Designing a minibinder against histone acetyltransferase HPA2

Our target is histone acetyltransferase HPA2, from Bacillales.

Target sequence: MELQSFNQSYQHLINEYQLVESQLKFTGHPRECLKLASNSRTPILAIVEGKLVTYFDLHQQEGVAPYSDNCNAILVRAFSTEVNEQGKGYAKQALQLLPAYVQKNFPHINEIVLAVNVANTAAQNLYKKCGFKDYGVRRQGPKGELIVMSFLF

Starting binder: MSSAGSSEEARRLIEELLELLREYKELKRRMRSDTRPGSEAYRELFAQLVAVFARAERVFQRAVAILEEQGRYELAEELEELYYSYIFPQ

The two are predicted to dock like this:
């Protein structure tokens, strides 16, 4: 598995990427997420054998403020796995590669954060297995209470 | 608290919230455009953004609580939609 930032050579992989309606309740499709890309918000593609299996955005600066007072944190958001590639451990592989990817590409970052709905126990358990910890930070999101989990370098 | 007193308090909180959301949007714009990570200007704008968010959240929660206590559920839902369009857009 390789983590890559988006460029136009990957557009065809984004176009082929499929999510079902139950996934779209919690995340946007990568085609829509690409429209939000900026100098502070970087689309990341997890690729296996030329196929896009997992997608997320890394969001710095203004993206962090609702979740953390650490100005050197980076937020993982819009995390999904392609519908036909689920149950293969790709989400876990991407999250295990993520700390090294962040250290290499964002050397000023000292913390990775994410927010997960309290009702989404499967994702909470996945993040814990990948070295994310719950330090007691809670937020009220539009779809209920969020747990803020952190990976500290 | 009287119905007239609670309605006036809700109105003041909604007005304060709208001003905080406008300030939050402007601070976000400035952070994206005007600063570099690690600069003093960046740290100052980020601290202001966090402070405005914390105040907006408190004002929002109180305004919604008053509206719901008054049975004004449609207005409370409209305020929630507006608030989350600024704070957690996607």
């Amino acid at each position: 598995m390789e983590l890559q930032s988006f460029n136009q050579s990957y557009q065809h992989l984004i176009n082929e990427y499929q999510l079902v309606e139950s996934q779209l309740k919690f995340t946007g499709h990568p085609r829509e997420c690409l429209k939000l890309a900026s100098n502070s918000r970087t689309p990341i593609l997890a690729i296996v054998e030329g196929k896009l299996v997992t997608y997320f955005d890394l969001h710095q600066q203004e993206g962090v403020a609702p979740y953390s007072d650490n100005c050197n944190a980076i937020l993982v958001r819009a995390f999904s796995t392609e519908v036909n590639e689920q149950g293969k451990g790709y989400a876990k592989q991407a999250l295990q590669l993520l700390p090294a990817y962040v250290q290499k590409n964002f050397p000023h970052i000292n913390e990775i954060v994410l927010a997960v709905n309290v009702a989404n126990t499967a994702a909470q358990n996945l993040y814990k297995k990948c070295g994310f910890k719950d330090y007691g930070v809670r937020r009220q999101g539009p779809k209920g209470e969020l747990i803020v989990m952190s990976f500290l370098f | 608290m009287s119905s007239a007193g609670s309605s006036e308090e809700a109105r003041r909180l909604i007005e304060e919230l709208l001003e905080l959301l406008r300030e939050y949007k402007e601070l976000k714009r400035r952070m994206r455009s005007d600063t570099r990570p690690g600069s003093e200007a960046y740290r100052e704008l980020f601290a202001q953004l966090v402070a405005v968010f914390a105040r907006a959240e408190r004002v929002f929660q109180r305004a919604v609580a008053i509206l719901e206590e008054q049975g004004r559920y449609e207005l409370a839902e409209e305020l929630e939609e507006l608030y989350y369009s600024y704070i957690f857009p996607q």

The structures and binding effects we discuss are model predictions, so experiments might tell a different story.

We begin by changing the binder's Arg43 to Lys and Phe88 to Gln. Predicted affinity is about the same, so the starting binder remains the parent sequence. Lys43 only grazes target Cys71, where the arginine rested. Gln88 gives up the ring's contacts with target Pro66, Tyr67 and Pro142, but hydrogen bonds to target Arg41 and makes a backbone hydrogen bond with Arg77. Neighbouring tail contacts shift too, so the new interactions may offset the lost ones.

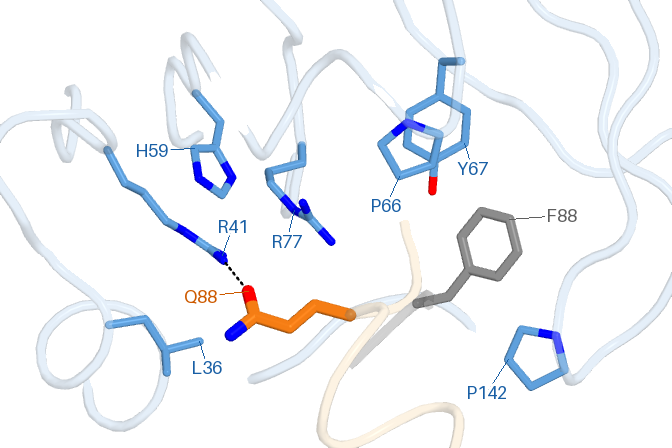
Binder Phe88 to Gln, with the old side chain gray, the new one orange, and target residues including Arg41, Tyr67 and Arg77 blue. Each close-up shows one of several predicted models, with close polar atoms joined by dashes; the discussion ignores those that don't recur across predictions.

Next, binder Phe46 goes to Leu and Tyr84 to Arg. The modelled interaction gets much weaker. In the parent sequence, Phe46 on helix 2 lies against target Val64, Ala65, Asp69, Asn70 and Cys71, while Tyr84 on helix 3 covers target Gly141 and Pro142. The variant cannot be placed reliably, and losing either ring could be responsible.

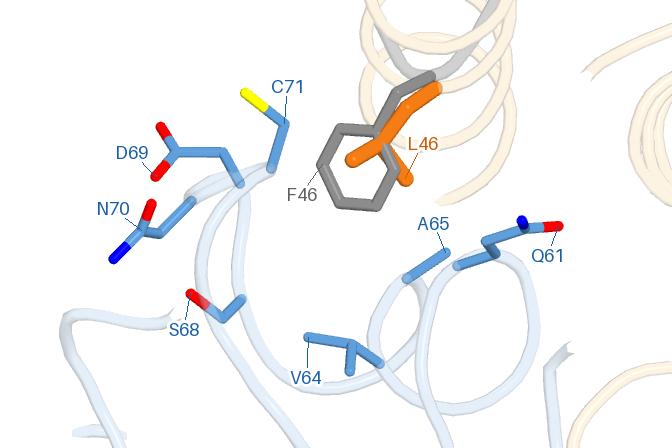
Binder Phe46 to Leu, near target Val64, Ala65 and Cys71.

Now take binder Arg43 to Ile with Phe88 to Ile. Predicted affinity is essentially unchanged. Ile43 hardly reaches target Cys71, and Ile88 only brushes target Tyr67 and Arg77. Both positions lose contact at no evident cost, suggesting that neither original side chain is essential.

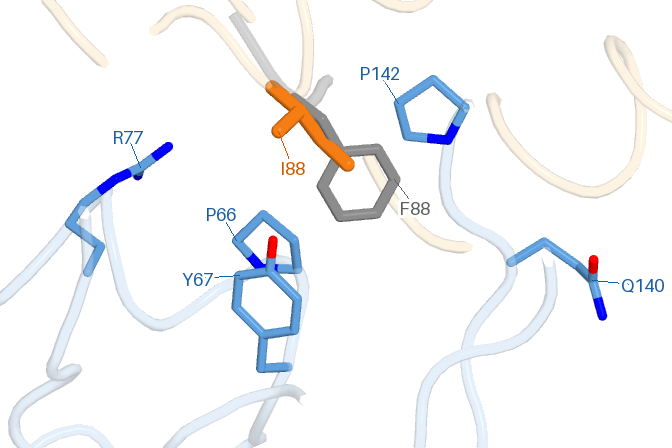
Binder Phe88 to Ile, near target Pro66, Tyr67 and Arg77.

At the same binder positions, we change Arg43 to Met and Phe88 to Leu. This pair is predicted to diminish binding. Met43 makes little contact with target Cys71, while Leu88 keeps target Pro66 and Tyr67 but loses Pro142. The isoleucines also lost contacts and were tolerated, so the contacts don't explain this result.

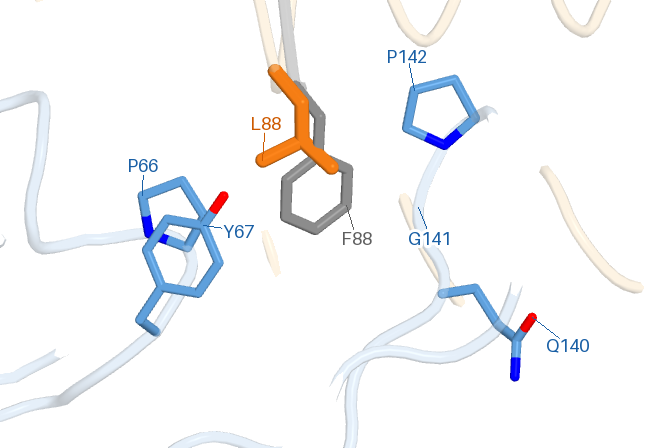
Binder Phe88 to Leu, beside target Pro66, Tyr67 and Pro142.

The next variant takes binder Pro37 to Ile and Tyr84 to Phe. Predicted affinity is higher, and both edits enter the parent sequence. In its loop, Ile37 keeps the proline's contact with target His108 and adds Gln60 and Gln61. Phe84, lacking the hydroxyl, stays on target Gly141 and Pro142 and also reaches Gln140. Broader packing at either site could account for the gain.

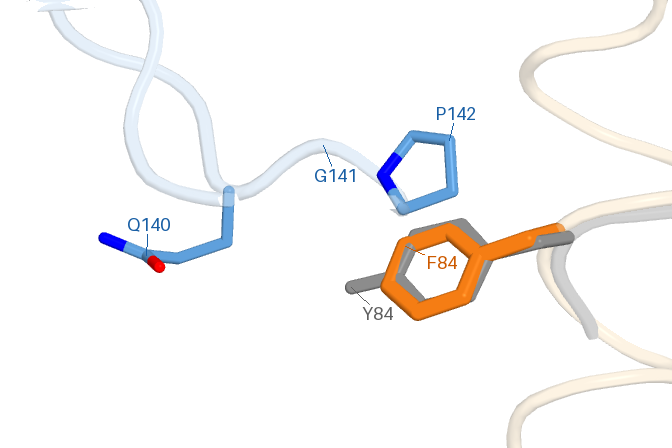
Binder Tyr84 to Phe, beside target Gln140, Gly141 and Pro142.

From there, we change binder Phe46 to Leu and Gln90 to Met. The result is expected to be a far weaker binder. No dependable binding arrangement emerges. In the parent sequence, the terminal Gln90 makes a backbone hydrogen bond with target Arg41, which methionine could in principle preserve. Suspicion falls on Leu46, now present in two large losses and perhaps too small to replace the ring.

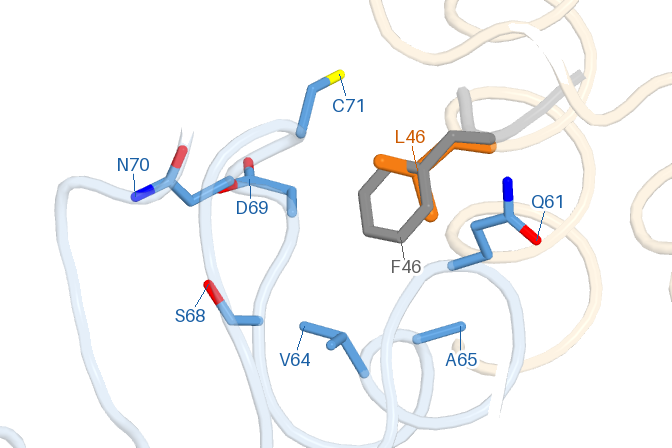
Binder Phe46 to Leu, with target Gln61, Val64 and Asp69 around it.

On the binder's helix 1, Tyr24 goes to Phe and Arg32 to Lys. The modelled interaction holds about steady, and we keep the parent sequence. Tyr24 only skims target Glu62, Ala65 and Pro66, and Phe24 skims just the proline. Lys32 lies against target Glu62 as arginine did, retaining the positive charge, so little seems to change.

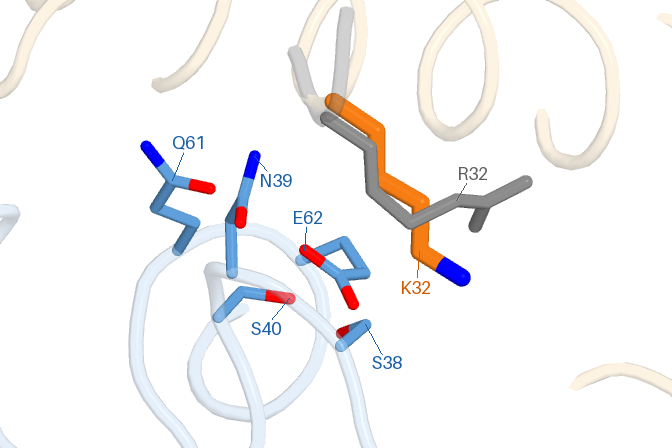
Binder Arg32 to Lys, near target Asn39, Gln61 and Glu62.

Moving to helix 2, we change binder Leu49 to Glu and Phe53 to Tyr. Predicted affinity is lower. Position 49 still meets target Glu62 and Ala65, and position 53 still meets target Pro66 and Arg139, but binder Ile87 loses its contact with that proline. Placing a negative charge beside the target's glutamate is a plausible cost, though the added hydroxyl could also matter.

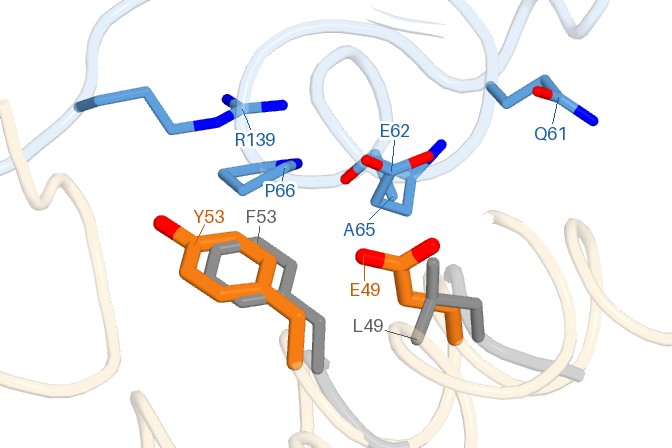
Binder Leu49 to Glu and Phe53 to Tyr, with target Glu62, Ala65, Pro66 and Arg139.

What about binder Phe46 to Arg with Phe84 to Met? These edits are predicted to diminish binding sharply, and the complex has no trustworthy geometry. The patch around target Val64 and Ala65 probably suits a flat hydrophobic ring better than a charged chain. However, the ring over target Gln140 to Pro142 is also gone, so we cannot separate the effects.

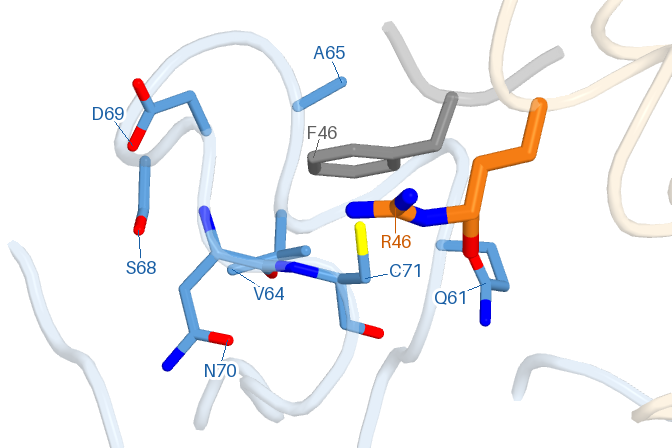
Binder Phe46 to Arg, near target Val64, Ala65 and Asp69.

We then change binder Ile37 to Thr and Leu49 to Ile. The modelled interaction gets far weaker. Thr37 keeps target His108, but trades packing against Gln60 and Gln61 for a hydrogen bond to Gln61. Ile49 keeps target Ala65 and loses Glu62. Isoleucine branches closer to the backbone than leucine, so shape may matter here, although either edit could cause the drop.

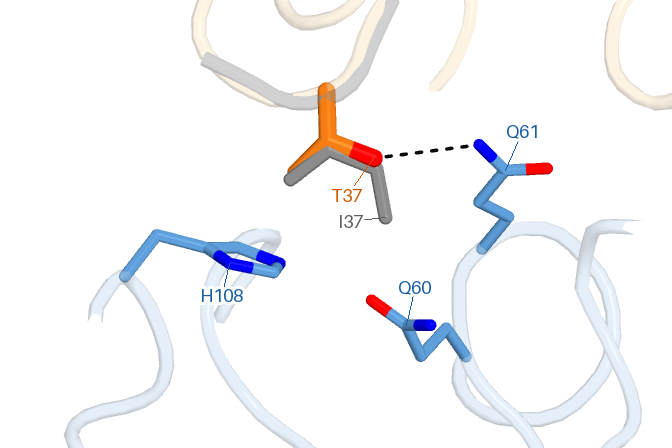
Binder Ile37 to Thr, with target Gln60, Gln61 and His108.

Another variant pairs binder Tyr24 to Glu with Leu49 to Lys. Predicted affinity is much lower, and the binder's placement becomes uncertain. You might expect lysine to suit target Glu62, but Leu49 also covers target Ala65, where a nonpolar partner probably fits better. The new glutamate at binder position 24 could also be repelled by target Glu62.

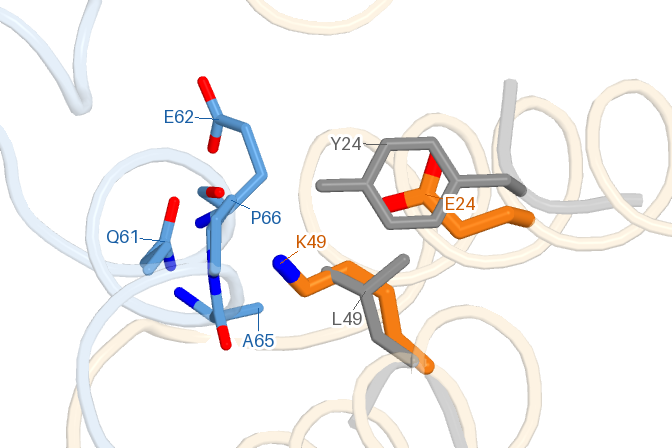
Binder Leu49 to Lys and Tyr24 to Glu, overlaid on the parent sequence's pose near target Glu62, Ala65 and Pro66.

Next come binder Phe53 to Glu and Pro89 to Asn. This variant is expected to be a much weaker binder, with no reliable pose to inspect. Phe53 normally leans on target Pro66 and Arg139, while Pro89 in the tail makes a backbone hydrogen bond with target Arg77. Losing the ring's surface, or proline's stiffness, may outweigh any attraction between glutamate and arginine.

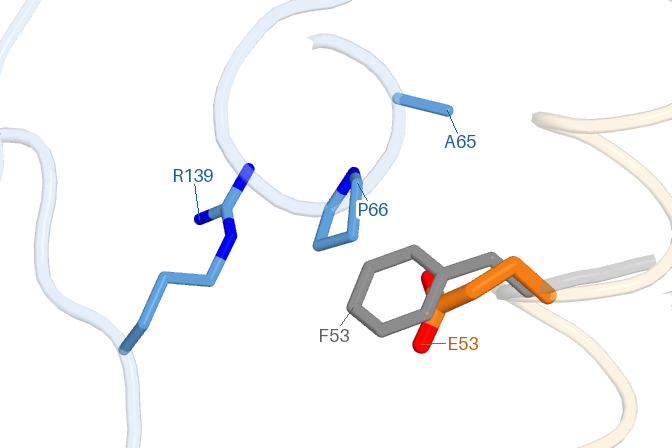
Binder Phe53 to Glu, overlaid on the parent sequence's pose near target Ala65, Pro66 and Arg139.

Now we change binder Lys28 to Arg and Tyr42 to Lys. Together they are predicted to boost binding, and both join the parent sequence. On helix 1, Arg28 stays against target Glu62, which binder Met31 now reaches too. On helix 2, Lys42 only grazes target Gln61, giving up tyrosine's packing there and on Cys71, along with a hydrogen bond to the Cys71 backbone. Binder Ile37 also loses target Gln61 and His108. A better fit around the glutamate may compensate, but the contacts don't fully explain the gain.

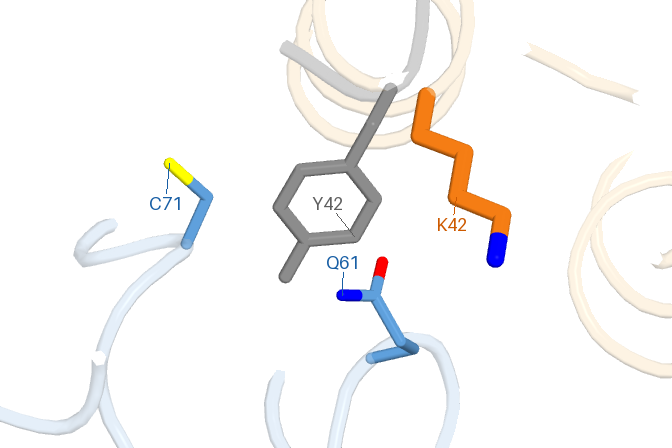
Binder Tyr42 to Lys, beside target Gln61 and Cys71.

With binder Arg32 to Val and Ala76 to Leu, the modelled interaction gets stronger, and we carry both forward. Val32 still rests against target Glu62, so that contact needs no positive charge. Position 76, on helix 3, has no lasting target contact before or after. Leucine might help the binder's own fold, but the contacts leave the cause open.

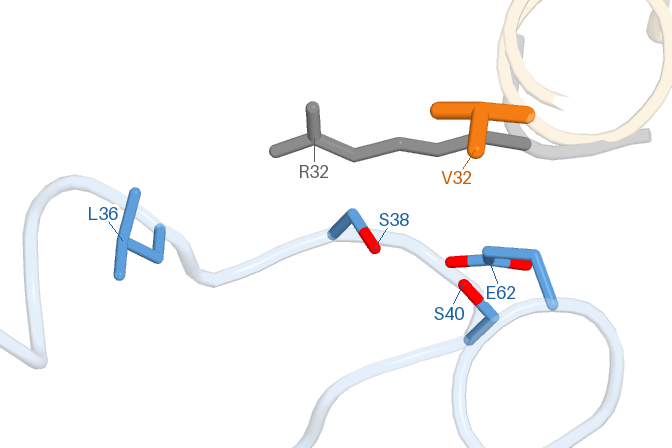
Binder Arg32 to Val, near target Leu36, Ser38, Ser40 and Glu62.

Consider binder Tyr24 to Phe together with Ile87 to Leu. Predicted affinity is lower. Position 24 stays marginal, while on helix 3 the firm contact of Ile87 with target Pro66 becomes a glancing one. Since Phe24 appeared in a neutral variant earlier, the altered branching at position 87 is the likelier cause.

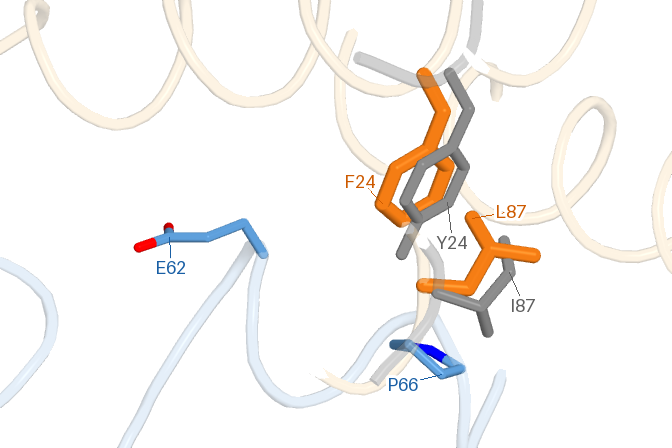
Binder Tyr24 to Phe and Ile87 to Leu, with target Glu62 and Pro66.

We next take binder Phe53 to Thr and Phe84 to Ile. The pair is predicted to diminish binding greatly. Thr53 keeps target Pro66 but loses Arg139, and Ile84 keeps target Pro142 but loses Gln140 and Gly141. Although binder Phe88 picks up target Gln140, the smaller branched side chains apparently cannot span the surfaces the rings covered.

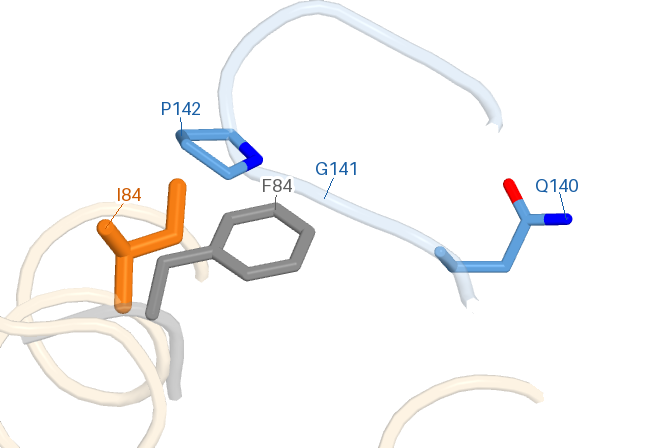
Binder Phe84 to Ile, beside target Gln140, Gly141 and Pro142.

When binder Val32 goes to Thr and Phe46 to Pro, predicted affinity is far lower. No convincing complex forms. Threonine resembles the valine beside target Glu62 in shape, whereas proline removes the ring's broad contact around target Val64 and Cys71 and may distort helix 2. That makes proline the likelier cause.

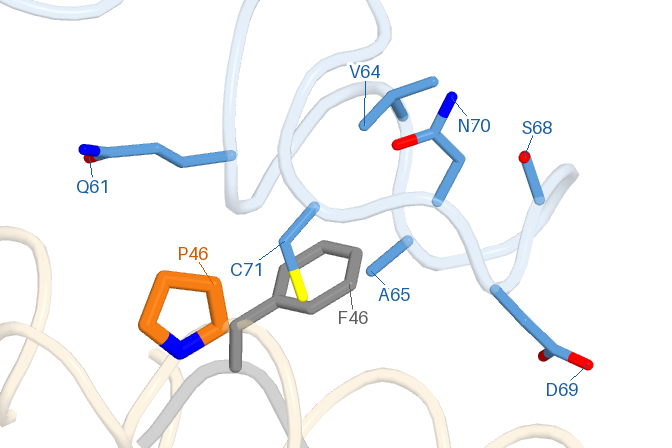
Binder Phe46 to Pro, near target Val64, Ala65 and Cys71.

The best design overall carries Lys28 to Arg, Arg32 to Val, Pro37 to Ile, Tyr42 to Lys, Ala76 to Leu and Tyr84 to Phe. Its interface is confidently modelled, and it is expected to be a far stronger binder than the starting design.

Final binder: MSSAGSSEEARRLIEELLELLREYKELRRRMVSDTRIGSEAKRELFAQLVAVFARAERVFQRAVAILEEQGRYELLEELEELYFSYIFPQ

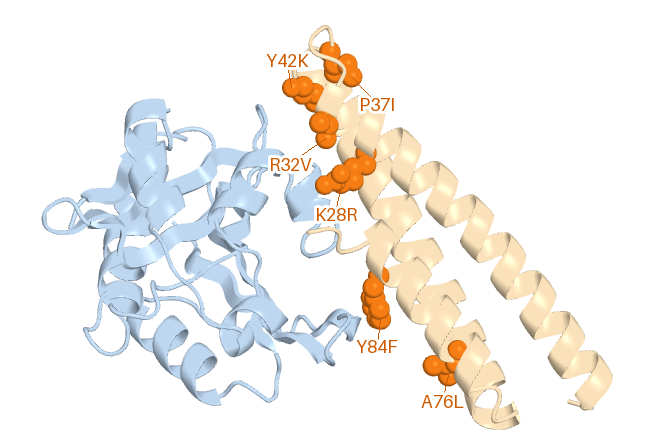
The final complex, with the target pale blue, the binder pale orange, and side chains that differ from the start as orange spheres.

So what does this target want? Remembering that every edit came paired with another, the predictions favor a largely hydrophobic face built around phenylalanines. Binder Phe46 covers the patch around target Val64, Ala65 and Cys71, Phe53 spans target Pro66 and Arg139, and Phe84 lies along target Gln140 to Pro142. Beside the rings, they favor binder Leu49 against target Glu62 and Ala65, and binder Ile87 against target Pro66. Binder Arg28, Met31 and Val32 surround the target's Glu62, and Ile37, Lys42 and Leu76 accompany predicted gains, though their roles are less clear.

The binder's tail adds backbone hydrogen bonds with target Arg41 and Arg77, and binder positions 43 and 88 tolerate some replacements. The predictions argue against shrinking or charging the rings at binder positions 46, 53 and 84, against either charge at 49, and against treating leucine and isoleucine as interchangeable.